# Interface mutations in a minibinder against a Chryseobacterium YceI-like protein

Target sequence: MKKFFFLFLLFLIISIHGQEKVLLNKGKITIPIGQKIILQPEIRNNTIIGFTMIQDQKTSDSIDLMEMFKNLERDKITDNSIEMTFSEAHMMNNPIFVLITVQKTGKKMNFKAKMRLKGSSSYRSTSIMPVISNATSVEQWKDPIDSIILYDFELEPVKK

Starting binder sequence: MSDKEKKRKVLEALAAVPKDDKEFLEEIKRMVAELAKKEGIDPKNVSIKVMTDEELIKEMAARGEGIKGHMMLIEKHEVFGVIFEVEQ

This is the structural model for those sequences.
Amino acid sequence: MKKFFFLFLLFLIISIHGQEKVLLNKGKITIPIGQKIILQPEIRNNTIIGFTMIQDQKTSDSIDLMEMFKNLERDKITDNSIEMTFSEAHMMNNPIFVLITVQKTGKKMNFKAKMRLKGSSSYRSTSIMPVISNATSVEQWKDPIDSIILYDFELEPVKK
Amino acid sequence: MSDKEKKRKVLEALAAVPKDDKEFLEEIKRMVAELAKKEGIDPKNVSIKVMTDEELIKEMAARGEGIKGHMMLIEKHEVFGVIFEVEQ
């Protein structure tokens, strides 16, 4: 009888498709590891109160940071977009975990973050440096993390 | 354990800044001071080192567990500002 093989294969297919998704809840974003997103913010009084998802895709298994740095291109377009990549990466064969942000609001962006260590059920606070518009910002962790919550987004003017 | 679990945060800023770009170096110093204040880091535990791009990349690769890093790449100047938080 081959019926047990069919049930086993069905179970495998279901397991492969059962993965976490990016969550947007007002001004809060939850990103599982391995995701690249492009967002349009809803801004009120220099606060981001919500997001619209423009694009959501999986990253490669591990980003080569040295190759990425070599191929960076930037523009000065202010289209209000926020691009975020939360992924495994490596630098000189050393594993690392990154949040890469390119935001084009024309203003300095601040936000807070909580990250979940791989294998943990809880989130803990982590520091985030202010993000200059159109620059590539890289937050990095040596410890494996599998989810991040971003919240309390604020914008402030920058000098020309 | 509980009497030894208190650790000091250390903020080490490593910056690959063009030698003659004093304005950008001052911006890095301001951002470091702002971050230190937000995170309750004693100013005595804050340091800033200026280095080459190659030195900075090697430092980032060599850092161990429990290190949190921040990096920024600015198009007009190929300058990396990296801030490490280290618990002691």

The target is a lipid/polyisoprenoid-binding YceI-like domain-containing protein from Chryseobacterium. The third strand of the 88-residue binder pairs with the target strand running from Thr136 to Gln140. Nearby on the target are the Ser127–Ile132 loop and a hydrophobic surface that includes Met66, Phe69, Leu72 and Met91.

All structures and outcomes here are computed predictions, with no measurement behind them. Each design is made from, and compared with, the best one so far, called the reference.

## The pairing strand and its entry loop

The first design combines I67P and G69A, and predicted affinity rises. In the binder's loop, Ile67 only grazes the target, whereas Pro67 forms a backbone hydrogen bond with target Lys142, although binder Ala61 and Arg63 lose their bonds to that residue. On the strand, Ala69 keeps glycine's backbone pairing with target Gln140 and adds packing against it. Both mutations are carried forward, their separate effects unresolved by this comparison.

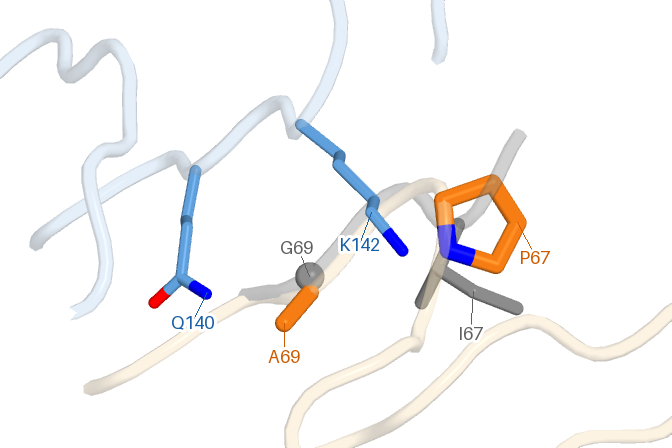
I67P and G69A beside target Gln140 and Lys142, with old side chains in gray, new ones in orange and target residues in blue. Throughout, dashed lines are the polar contacts of just the one model drawn; the text follows the consensus of the predictions, so the two can differ.

E65L, in the same loop, has a large positive predicted effect. Glu65 makes little contact beyond brushing target Lys142, while the leucine packs against target Met91 and Gln140. The backbones of binder Gly66 and Ala69 also gain hydrogen bonds to target Gln140. A nonpolar side chain probably settles the loop against this partly hydrophobic surface better than a carboxylate can. This design becomes the reference.

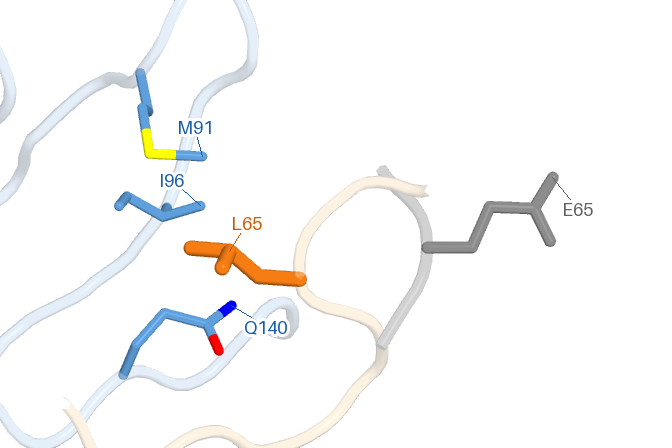
E65L near target Met91, Ile96 and Gln140, with the old binder laid onto the new pose.

## The first helix

With E34Y and K38R, the binder is much less likely to bind, by the model. Tyr34 retains contact with target Pro130 but cannot replace the glutamate's salt bridge to target Lys108. Arg38 loses the lysine's hydrogen bond to the backbone of target Ile128. Either polar loss could contribute.

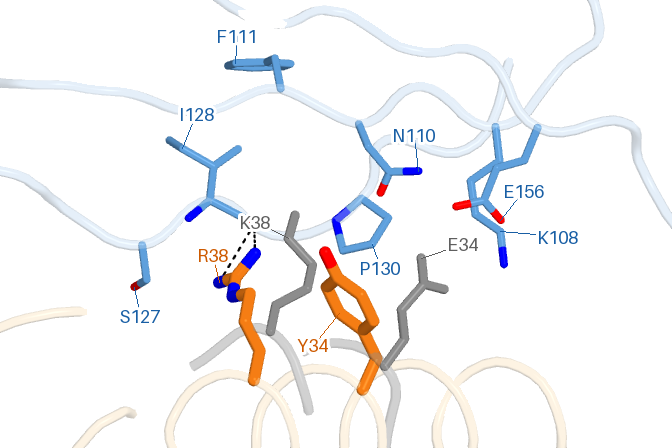
E34Y and K38R with target Lys108, Ile128, Pro130 and Glu156.

## The center of the strand and the adjoining loop

P67L with K68R is predicted to be strongly damaging. Leu67 gives up the backbone bond to target Lys142, and binder Gly66 loses its bond to target Gln140. Arg68 preserves the salt bridge to target Glu139 and the packing on target Trp141, and adds hydrogen bonds. The contacts point toward a disturbed loop, but neither mutation is isolated.

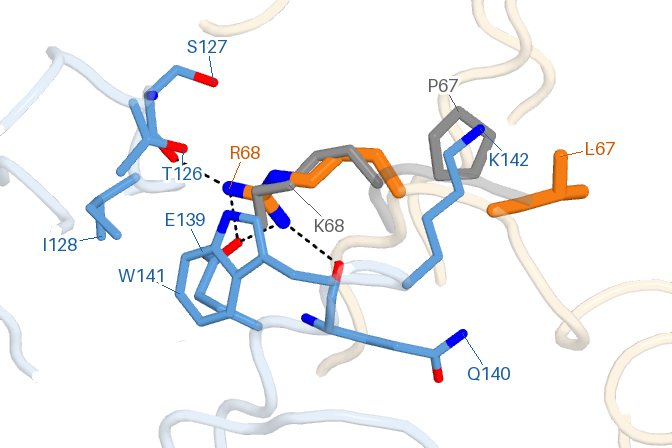
P67L and K68R with target Ser127, Glu139, Gln140, Trp141 and Lys142.

Predicted affinity falls sharply with H70F. Binder His70 lies against target residues 127–129 and hydrogen-bonds to target Ser127 and Glu139. Phenylalanine still packs on target Met129 and Glu139 but makes neither bond, suggesting that a ring alone is insufficient at this partly polar site.

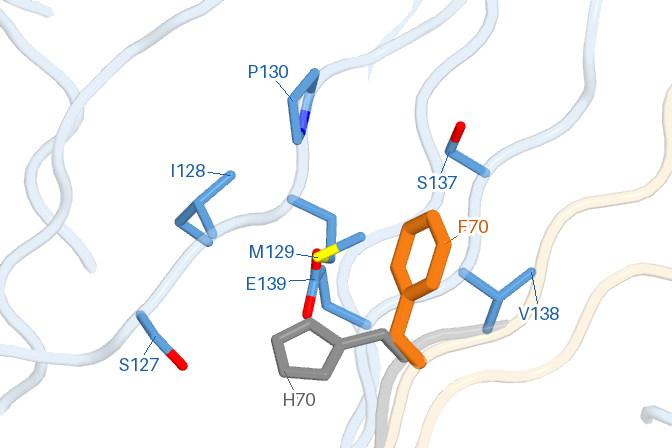
H70F among target Ser127, Ile128, Met129, Ser137 and Glu139.

The A69K design is far inferior by the score. Ala69 sits directly against target Gln140, where a long, charged side chain may be hard to accommodate. The mutant cannot be placed reliably on the target, so its contacts are unknown.

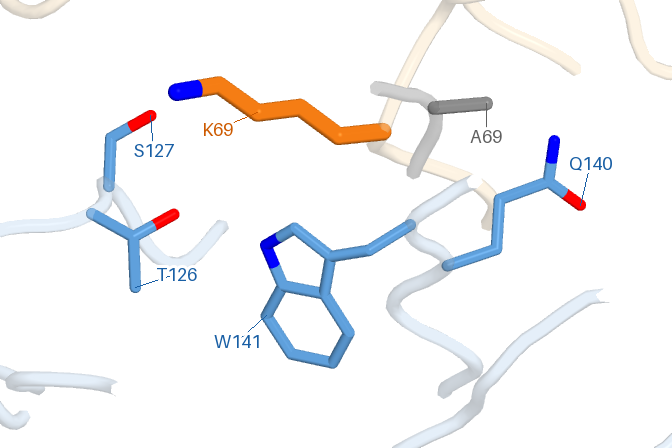
A69K with target Thr126, Ser127, Gln140 and Trp141.

M71Y has a strongly negative predicted effect. Binder Met71 touches target Leu65, Phe69, Val138 and Gln140. Tyrosine keeps the backbone pairing with target Val138, reaches target Met91 and hydrogen-bonds to target Gln140, but the binder's own Leu65 loses contact with those last two residues. The bulky ring appears to displace the loop leucine.

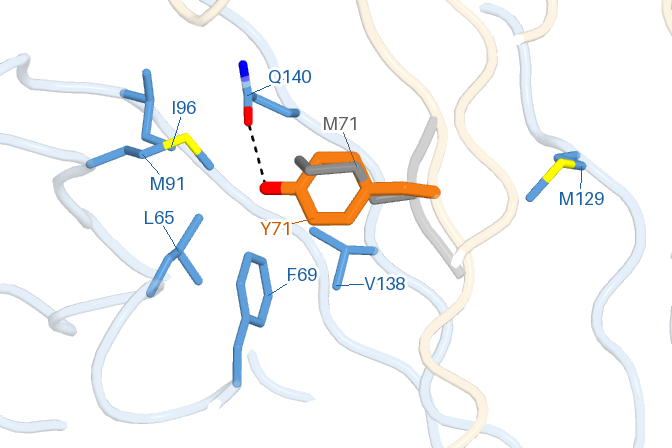
M71Y among target Leu65, Phe69, Met91, Val138 and Gln140.

On the reversion A69G, predicted affinity falls. Glycine maintains the backbone bonds to target Gln140 but loses the packing against it. Alanine thus appears useful in its own right, perhaps because its methyl group fills a small space and makes the strand less flexible.

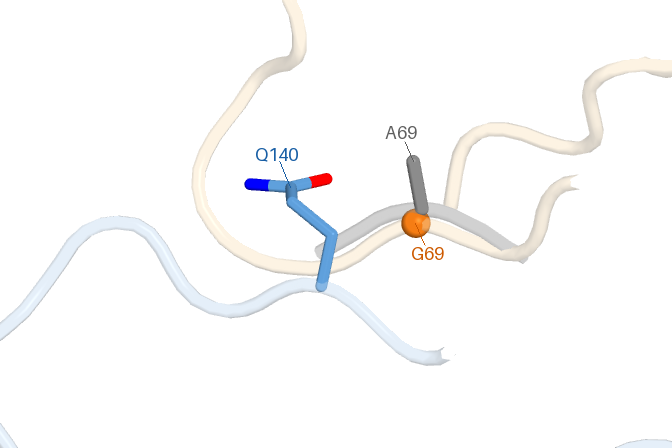
A69G opposite target Gln140.

H70N makes the design much less likely to bind, by the model. Asparagine keeps a hydrogen bond to target Glu139 and adds one to target Ser137, yet loses histidine's contacts with target Ser127 and Ile128. Taken with H70F, this suggests that the site needs both the shape and the polar nitrogens of histidine's ring.

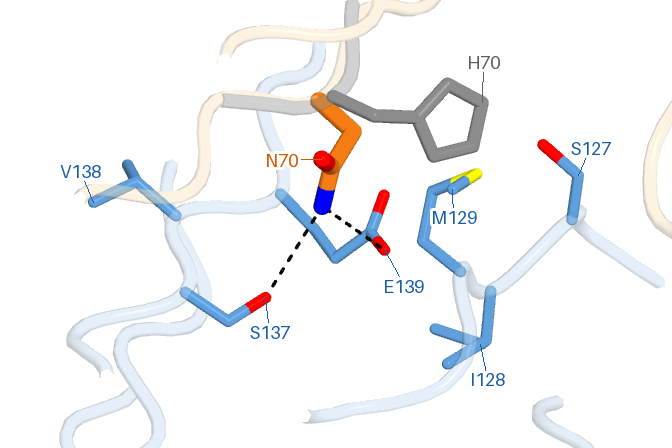
H70N with target Ser127, Ile128, Met129, Ser137 and Glu139.

The reversion P67I is predicted to be severely damaging. The backbone bond to target Lys142 survives, but binder Gly66 loses its bond to target Gln140, and binder Met71 its contact with target Leu65. A branched hydrophobic residue may favor a less suitable loop shape, though these modest changes do not fully explain so large an effect.

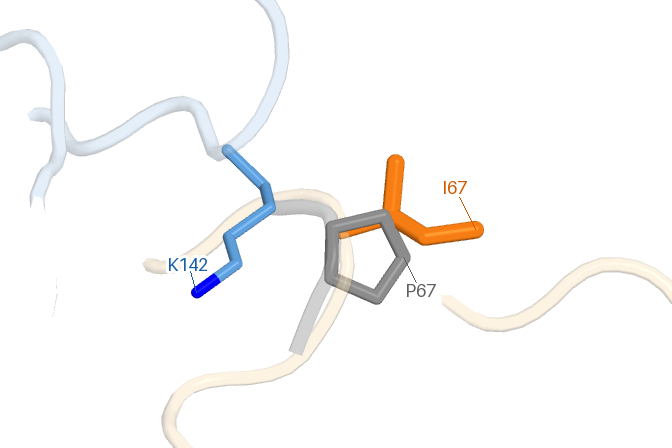
P67I next to target Lys142.

The M71I design is superior by the score and becomes the reference. Isoleucine retains the backbone pairing with target Val138 and the packing on target Phe69 and Val138, while shedding methionine's contacts with target Leu65 and Gln140. No new contact accounts for the gain. Isoleucine's preference for strands and its lower flexibility are plausible reasons.

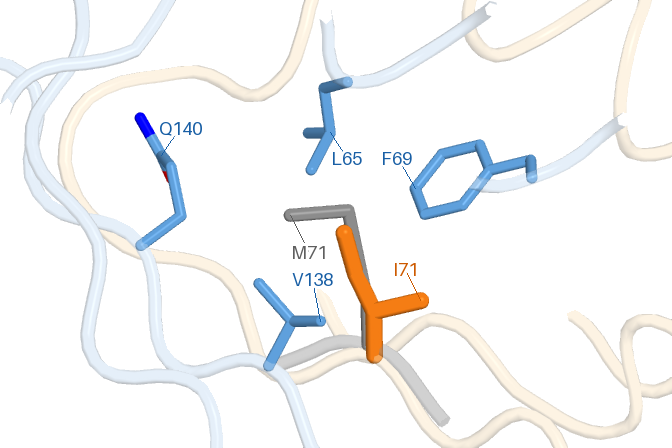
M71I with target Leu65, Phe69, Val138 and Gln140.

## The strand's flanks and neighboring positions

Combining P67E and L73S makes predicted affinity fall steeply. Glu67 keeps the backbone bond to target Lys142 but brings a negative charge near target Asp143. Ser73 still pairs with target Thr136, yet lacks leucine's hydrophobic contacts with target Phe69 and Leu72. From this design alone, either repulsion or lost packing could be responsible.

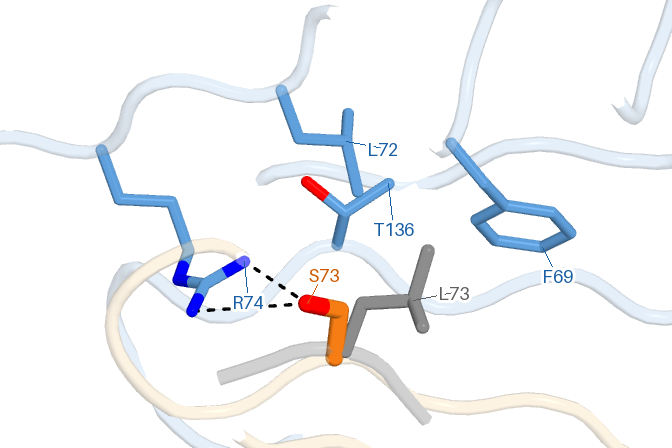
L73S with target Phe69, Leu72, Arg74 and Thr136.

For K68Y, the predicted effect is large and negative. Binder Lys68 both forms a salt bridge with target Glu139 and rests against target Trp141. Tyrosine cannot supply the charge, which may explain the result, but the modelled complex is too uncertain to assign new contacts.

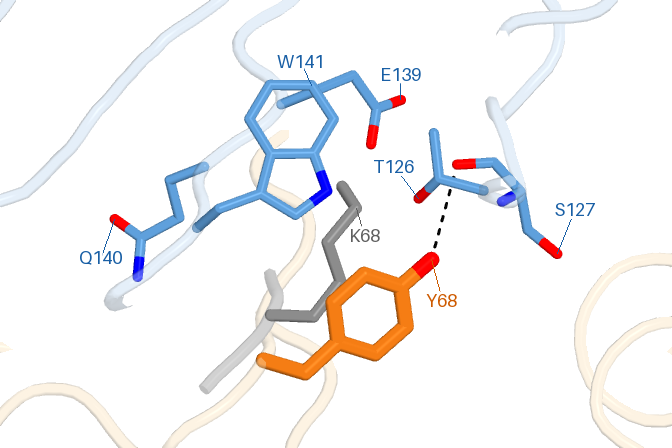
K68Y near target Ser127, Glu139 and Trp141.

L35E, in the first helix, is predicted to be highly damaging. Both leucine and glutamate make only marginal contact around target Ser127 and Met129, so the contacts offer little explanation. The charge may be poorly solvated here, or may disturb the binder's own packing.

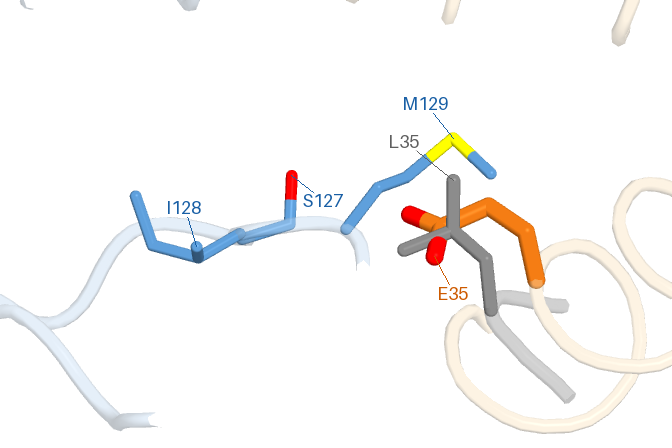
L35E beside target Ser127, Ile128 and Met129.

I74Y with E78D is predicted to be tolerated, with essentially no change. Tyr74 keeps isoleucine's contact with target Ala135 and reaches target Ile132, but binder Met72 loses that same partner, so the two may offset each other. Binder position 78 has no persistent target contact with either acid. Neither mutation is retained.

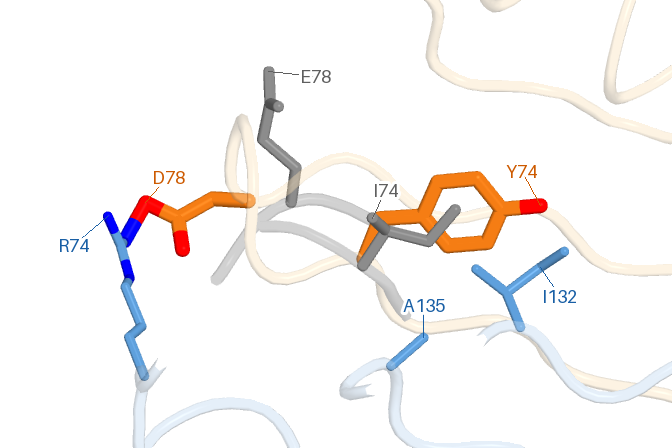
I74Y and E78D with target Arg74, Ile132 and Ala135.

P67E alone leaves predicted affinity about level and is not carried forward. Glutamate preserves the backbone bond to target Lys142 and adds packing there, despite the nearby target Asp143. Proline is therefore not the only acceptable residue, and the earlier loss with P67E and L73S most likely comes from removing binder Leu73.

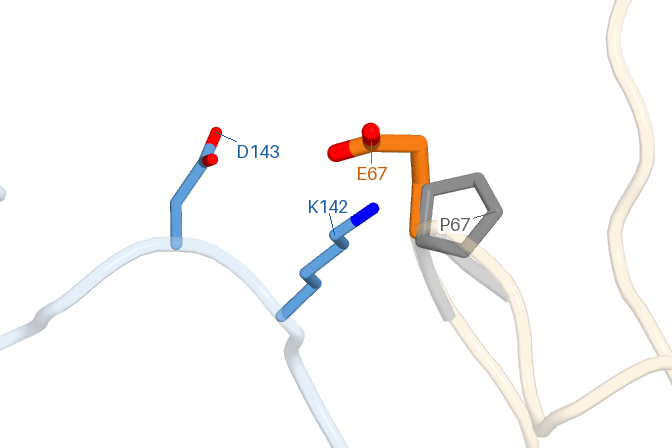
P67E beside target Lys142 and Asp143.

The design bearing M31I and A69Q is markedly inferior by the score. In the first helix, Ile31 keeps methionine's contacts with target Met129 and Ile132 but loses target Pro130. Gln69 hydrogen-bonds to and packs against target Gln140, while binder Leu65 and Gly66 lose their hold on that region. Crowding at position 69 would agree with the A69K result, although M31I may also contribute.

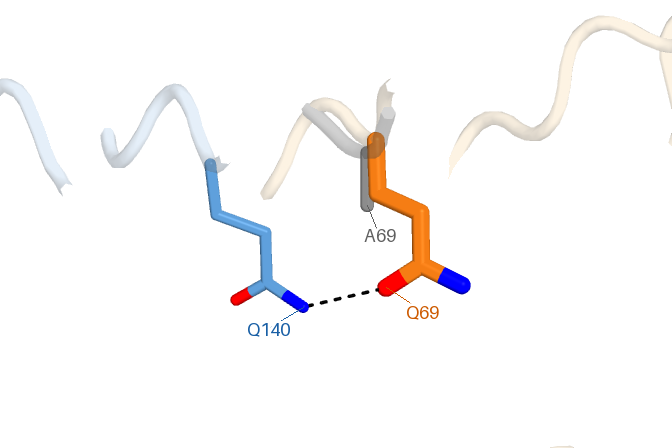
A69Q against target Gln140.

## The whole interface

The best design carries E65L, I67P, G69A and M71I. By the model, it is far more likely to bind than the starting binder, and its interface is predicted with confidence.

Final binder sequence: MSDKEKKRKVLEALAAVPKDDKEFLEEIKRMVAELAKKEGIDPKNVSIKVMTDEELIKEMAARGLGPKAHIMLIEKHEVFGVIFEVEQ

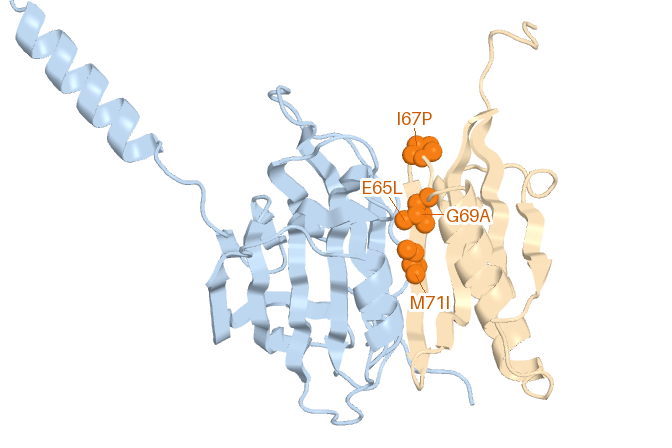
The final complex, with the target in pale blue, the binder in pale orange and side chains that differ from the start as orange spheres.

The predictions favor a binder strand whose backbone pairs with target Thr136, Val138 and Gln140. Toward the target's hydrophobic surface, they favor aliphatic side chains: binder Leu65 against target Met91, and binder Ile71 and Leu73 against target Phe69, with a small alanine at binder position 69. On the strand's opposite face, they favor binder Lys68 and His70 around target Glu139, with the histidine also reaching target Ser127. Binder position 67 accepts proline or glutamate, and the first helix is best left with Leu35 and its original charged residues.

The predictions disfavor long side chains at binder position 69, tyrosine at 68 or 71, phenylalanine or asparagine at 70, isoleucine at 67, glutamate at 35 and, by inference, serine at 73. In these models, an added hydrogen bond does not appear to compensate for dislodging a well-packed neighbor.